User: How can a nanobody grip a helical surface where acidic and basic side chains lie right beside hydrophobic ones? My target is a hemerythrin-like domain-containing protein from Burkholderiales.

Target: MDISRFMDHHVDILHSIREMRDHSKAGVAEHAGEISRAIMKLRSKVSLHLATENKVMYPAIYALQDPEITKLAHGFQDEMDGLARAFDGFCRRWRQARAVAEDPEGFRNDANTVIKALHQRIQRENMHFYPRLIQAA

Starting nanobody: EVQLVESGGGLVQAGGSLGLSCSASGLLLIIYMTGWYRQAPGKQREFVARIRGSGRIDYADTVKGRFTISRDNAKNTVYLQMNSLKPEDTAVYYCSSKIVGGGEYWGQGTLVTVSS

Predicted complex (target, then binder):
């Protein structure tokens, strides 16, 4: 199982989060177009990553029939269902530049909750999940 | 900083009902495994109910059919509706949230007393 592919997806996602944050720091209303485009790019990267995890990574983990790794994977997979719903809602609320420009404070508050959770999830996977998968391989 | 705050405890007669809530700040309950535990005097803390990020729910056998756990994602709050209460349900009820590779958080607890 090629964990490096999933780590490459993480690098791409983190770069897109940084792009969105840089535009937000420069001024949410003034950069609403750039922010909405960055959100759609981030959505595409997250969608590809989740699809690849669900179709390739998780089935390969469960095929190992290792109770300890299976329990860990179930935990991460279950949490991602919740995060994916929150992230999908975030993208729907803010995909249009007008929505971002009309409510900059709402956007900032929402991003500080949902995008922070996404960033922290990536860190937990890199620190606590992927190393266990590498060792098991 | 993460904080879980329980509310809704009190005194109720046997056969009655009571609703507990657990409000969270500093975390999204939709991605955490969040549940209720209880501790009666002189006993060990025991599992009551939990709801996972996916929405999957588990109950202890002793409360199945009487208690209902639910989550309001907009309010970032988890609820425990307790019906058909018995004296043996008397305990301090704790809210707990856990995430894989991260923290496990507990509230301070809320007292539920069920009288005959």
């Amino acid at each position: 199982m090629d964990i490096s592919r999933f780590m490459d997806h993480h690098v791409d996602i983190l770069h897109s989060i940084r792009e969105m944050r840089d535009h937000s720091k420069a001024g949410v209303a003034e950069h609403a177009g750039e922010i909405s485009r960055a959100i759609m790019k981030l959505r595409s990267k997250v969608s590809l990553h989740l699809a690849t995890e669900n179709k390739v990574m998780y089935p390969a983990i469960y095929a190992l029939q290792d109770p300890e790794i299976t329990k860990l994977a179930h935990g991460f997979q279950d949490e991602m269902d919740g995060l994916a719903r929150a992230f999908d809602g975030f993208c729907r609320r803010w995909r249009q530049a007008r929505a971002v420009a009309e409510d900059p404070e709402g956007f900032r508050n929402d991003a500080n909750t949902v995008i922070k959770a996404l960033h922290q999830r990536i860190q937990r996977e890199n620190m606590h999940f992927y190393p266990r998968l590498i060792q098991a391989a | 900083e993460v904080q879980l705050v329980e509310s809704g405890g009190g005194l109720v007669q046997a056969g009655g009902s009571l609703g507990l809530s657990c409000s969270a700040s500093g975390l999204l309950l939709i991605i955490y495994m969040t549940g209720w535990y209880r501790q009666a005097p002189g006993k060990q803390r025991e599992f009551v109910a939990r709801i996972r990020g996916s929405g999957r729910i588990d109950y202890a056998d002793t409360v199945k059919g009487r208690f209902t756990i639910s989550r309001d994602n907009a309010k970032n709050t988890v609820y425990l509706q307790m019906n058909s209460l018995k004296p043996e349900d008397t305990a301090v009820y704790y809210c707990s949230s856990k995430i894989v590779g991260g923290g496990e958080y507990w509230g301070q607890g809320t007292l539920v007393t069920v009288s005959s």

Expert: It has to cover the nonpolar patches while leaving the charged groups with partners or access to water. Every structure and binding effect here is computed rather than measured. Numbering runs sequentially along each chain, with no antibody scheme. Each mutant is compared with the baseline, the best design so far.

User: What does V100A do? In CDR3, the binder's Val100 lies against the target's Gly75, Phe76 and Glu79, and its backbone hydrogen-bonds to Glu79 and Arg124.

Expert: The modelled interaction gets weaker. Alanine keeps those backbone bonds but no longer packs against Glu79, and the neighbouring Gly101 loses its bond to the target's His128. The smaller side chain probably underfills the site.

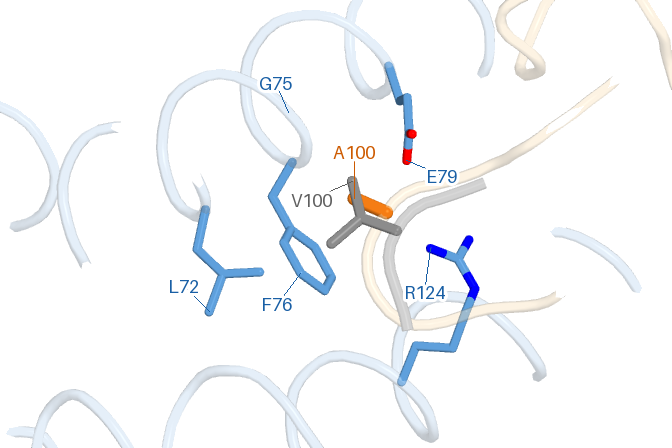
V100A beside target Gly75, Phe76, Glu79 and Arg124, with the old side chain gray, the new one orange and target residues blue. Here and below, any dashes link polar atoms that lie close in one sampled model; only those that persist from model to model count as bonds in the text.

User: And S54H? Ser54, in CDR2, hydrogen-bonds to the target's Asp78 through both backbone and side chain, and touches Asp81.

Expert: It is predicted to be damaging. The mutant has no reliable docked position, so its contacts are unknown. A small hydroxyl may suit the aspartate better than a bulky ring does.

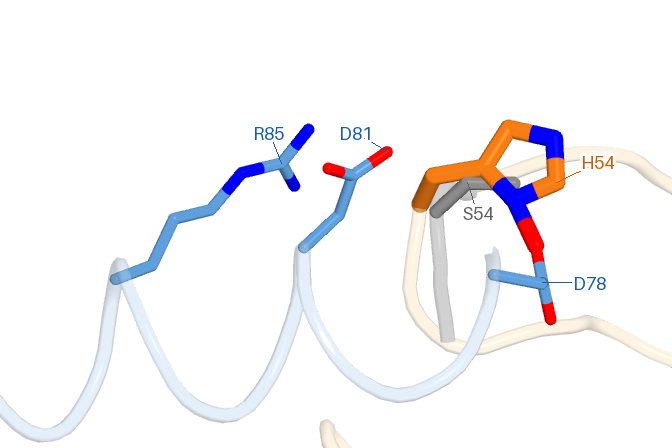
S54H with target Asp78, Asp81 and Arg85.

User: In CDR1, Ile30 rests against the target's Gly82. What about I30E?

Expert: This substitution is predicted to be advantageous, and it joins the baseline. Glu30 keeps the Gly82 contact and adds a salt bridge to the target's Arg85. The likely benefit is a complementary charge that isoleucine cannot offer.

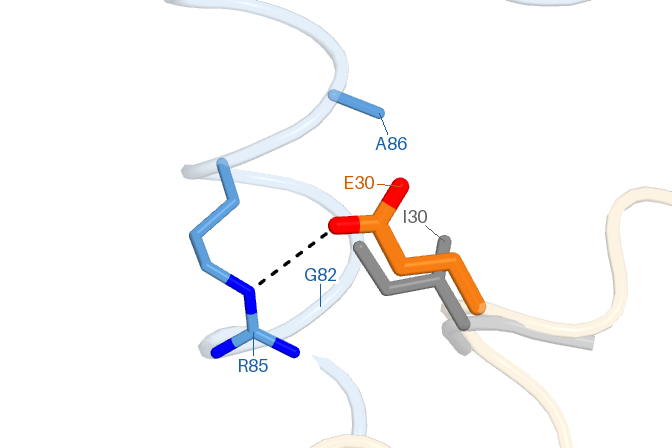
I30E with target Gly82, Arg85 and Ala86.

User: Leu28, in the same loop, touches the target's Thr113. How does L28A fare?

Expert: The modelled interaction gets much weaker, and the nanobody has no dependable placement. Leucine may provide a hydrophobic anchor that alanine is too short to supply.

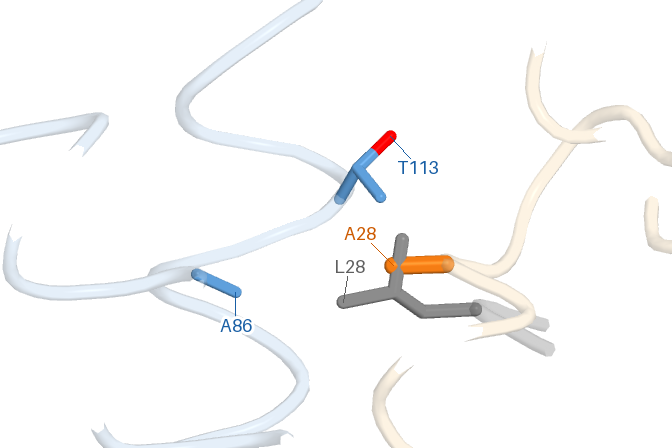
L28A with target Ala86 and Thr113.

User: The backbone of the binder's Gly101 hydrogen-bonds to the target's His128. What happens with G101S?

Expert: It is predicted to be tolerated, with essentially no change, so the baseline keeps glycine. Serine rests against His128 in place of the hydrogen bond, apparently an even trade.

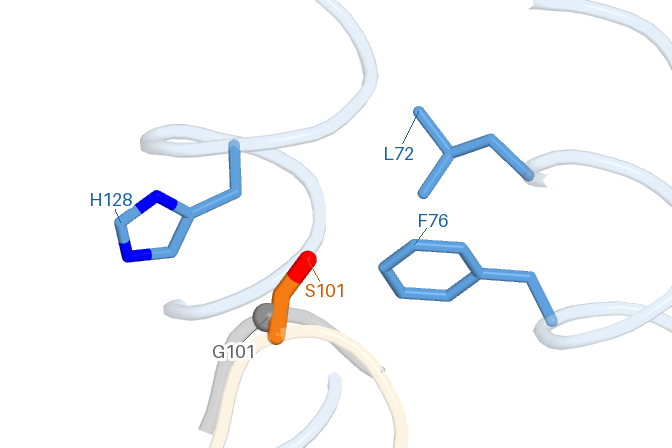
G101S with target Leu72, Phe76 and His128.

User: What about I31Y? This CDR1 isoleucine sits on the target's Gly82 and Leu83.

Expert: The prediction is that it is damaging. Tyrosine reaches the target's Glu79, Leu83, Ala117 and Arg121 and hydrogen-bonds to Arg124, but leaves Gly82. The wider reach seems not to compensate for losing isoleucine's compact fit.

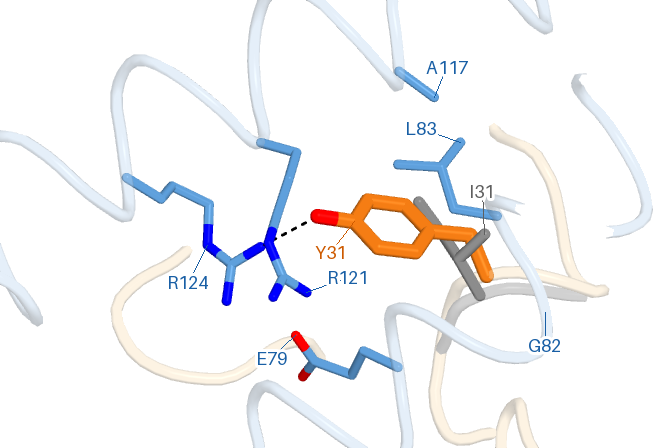
I31Y among target Glu79, Gly82, Leu83, Ala117, Arg121 and Arg124.

User: In CDR2, the backbone of Gly53 hydrogen-bonds to the target's Asp78 and Arg85. What does G53L do?

Expert: It is predicted to be severely damaging, and no trustworthy binding arrangement emerges. Glycine probably lets the loop approach the helix closely, where a leucine would crowd it.

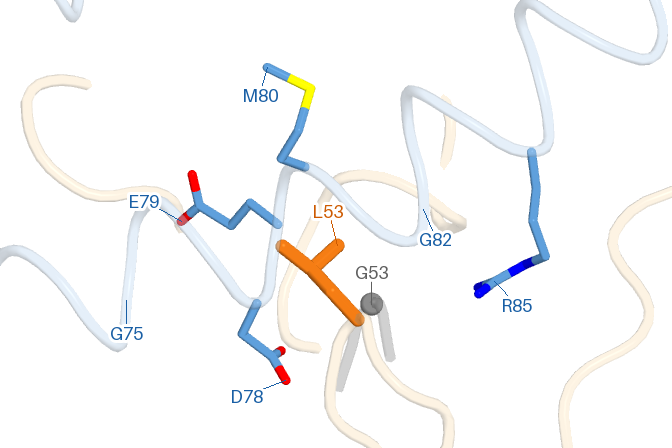
G53L laid onto the earlier design's pose, near target Asp78, Glu79, Gly82 and Arg85.

User: Suppose Ile31, on the target's Gly82 and Leu83, changes through I31M?

Expert: That gives a weaker modelled interaction. Methionine touches Leu83 and Arg121 but not Gly82, while the binder's Leu28 picks up the target's Ala86. A flexible, unbranched chain may fit this spot less snugly.

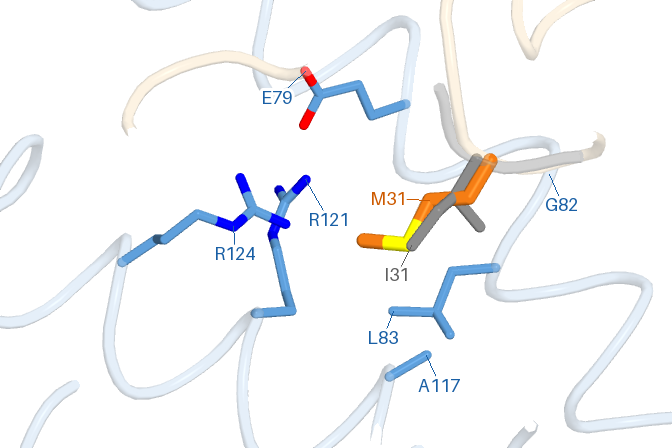
I31M with target Gly82, Leu83, Ala117 and Arg121.

User: And G53K, at the glycine whose backbone bonds to the target's Asp78 and Arg85?

Expert: The modelled interaction weakens sharply, and the docking is too uncertain to read contacts from. Although acidic target residues are nearby, any attraction to lysine is probably outweighed by a lack of room.

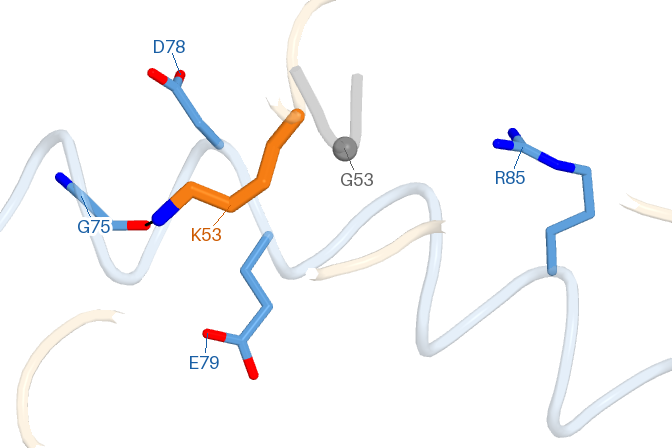
G53K with target Gly75, Asp78, Glu79 and Arg85.

User: How about V100Y, replacing the valine that meets the target's Gly75, Phe76 and Glu79?

Expert: It is predicted to be highly damaging. The backbone bonds survive, but the ring lies against the target's Leu72, Phe76 and His128, giving up the packing on Gly75 and Glu79. The binder's Gly101 also loses its His128 bond. Together with alanine, this suggests a site sized for valine.

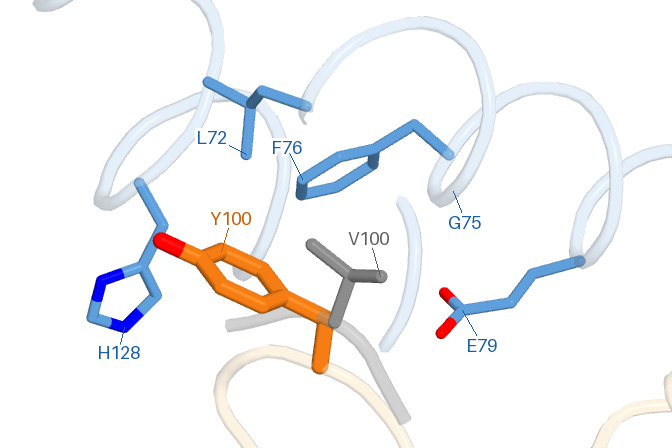
V100Y with target Leu72, Gly75, Phe76, Glu79 and His128.

User: I31L puts an isomer in place of the isoleucine on the target's Gly82 and Leu83. What is the result?

Expert: The modelled interaction becomes far weaker. Leucine touches the same two residues, and the binder's Glu30 even gains packing against Arg85, so the contacts do not explain the drop. Isoleucine's branch next to the backbone may matter, since tyrosine, methionine and leucine all lack it.

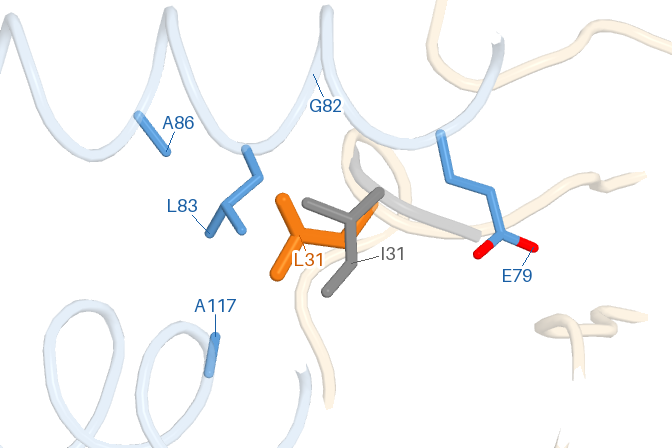
I31L with target Gly82, Leu83 and Ala86.

User: What of S54Y? The binder's serine hydrogen-bonds to the target's Asp78 and touches Asp81.

Expert: Tyrosine is predicted to be very damaging and leaves the complex without a credible pose. It has a hydroxyl too, but at the far end of a ring. As with histidine, bulk is the likely problem.

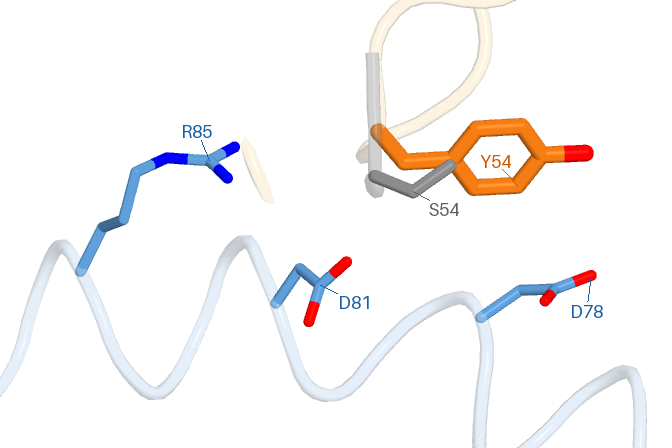
S54Y with target Asp78, Asp81 and Arg85.

User: And G53Q, where the binder's backbone bonds to the target's Asp78 and Arg85?

Expert: Predicted binding gets weaker. Glutamine lies against Asp78 and Glu79 and keeps the backbone bond to Arg85, but not the one to Asp78. The binder's Ile31 gains the target's Ala117, while Val100 loses both its bond and its packing with Glu79. Making room for a side chain here seems to disturb CDR3 as well.

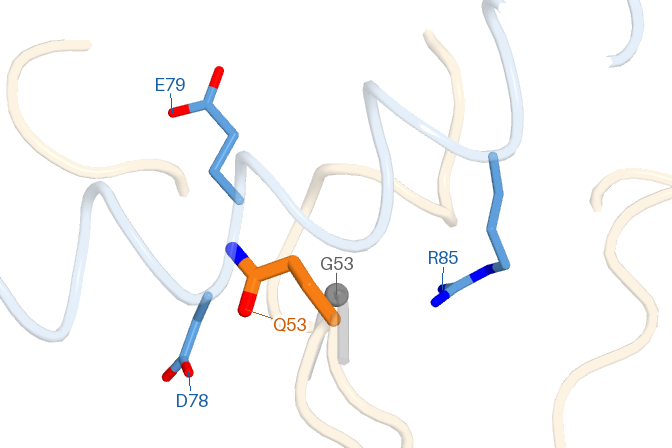
G53Q with target Asp78, Glu79 and Arg85.

User: What does L28Y do to the leucine that touches the target's Thr113?

Expert: It is predicted to be strongly damaging, with no well-defined docking. Since alanine also fares badly, the position probably needs a medium-sized aliphatic side chain.

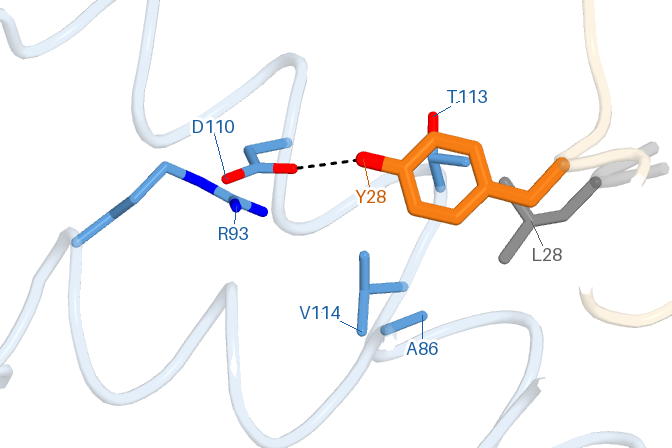
L28Y with target Ala86, Arg93, Asp110, Thr113 and Val114.

User: In CDR3, Ile99 lies against the target's Glu79 and Arg124. What about I99Q?

Expert: The modelled interaction gets much stronger, and the substitution joins I30E in the baseline. Gln99 touches only Arg124, and the binder's Tyr32 now meets Glu79. Glu30 leaves Gly82 and adds packing and a backbone hydrogen bond with Arg85, while Gly101 loses its His128 bond. A polar side chain may suit these charged surroundings and let CDR1 settle better, though Gln99 shows no hydrogen bond of its own to the target.

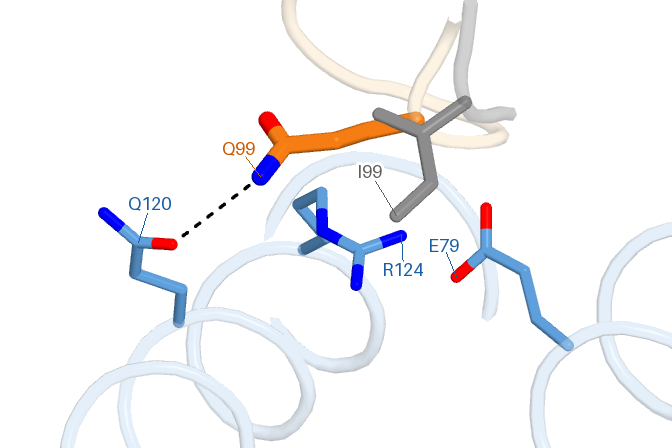
I99Q with target Glu79, Gln120 and Arg124.

User: Gly26, in CDR1, has no consistent contact with the target. How does G26S fare?

Expert: It is predicted to be tolerated, leaving things about level, and is not carried forward. Serine makes no lasting contact either, although the binder's Glu30 loses its packing against Arg85. The position probably lies outside the main interface.

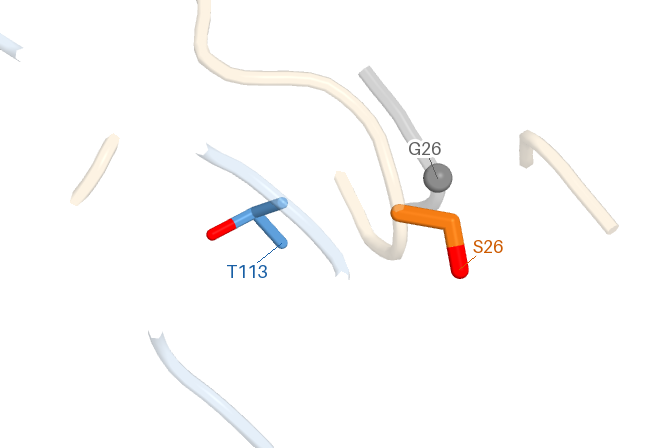
G26S with target Thr113.

User: Which design comes out best overall?

Expert: The I30E/I99Q mutant. Its modelled interaction is much stronger than the starting nanobody's, and its interface is predicted with confidence.

Sequence: EVQLVESGGGLVQAGGSLGLSCSASGLLLEIYMTGWYRQAPGKQREFVARIRGSGRIDYADTVKGRFTISRDNAKNTVYLQMNSLKPEDTAVYYCSSKQVGGGEYWGQGTLVTVSS

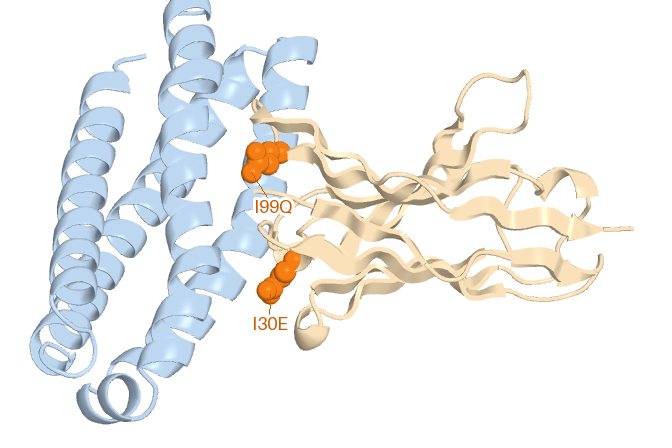
The whole final complex, with the target pale blue, the binder pale orange and the side chains changed by I30E/I99Q as orange spheres.

User: So what does this target want from a binder?

Expert: The predictions favor closely fitted aliphatic side chains at three binder positions: Leu28 on the target's Thr113 and Val114, Ile31 on Gly82, Leu83 and Ala86, and Val100 on Gly75, Phe76 and Glu79. Val100 also bonds through its backbone to Glu79 and Arg124.

Near the target's charges, they favor an acid at binder position 30 to pair with Arg85, and glutamine over isoleucine at 99, beside Arg124. CDR2 does best staying small, with Gly53 bonding through its backbone to the target's Asp78 and Arg85, and Ser54 offering a short hydroxyl to Asp78. Positions 26 and 101 accept either glycine or serine. The binder's framework Arg71 remains close to the target's Arg85, a possible repulsion that no mutant tests.

The predictions argue against adding bulk at 53 or 54, placing aromatic rings at 28, 31 or 100, and trimming 28 or 100 to alanine. Even leucine is a poor stand-in for Ile31, so shape appears to count for more here than hydrophobicity alone or a longer reach across the target.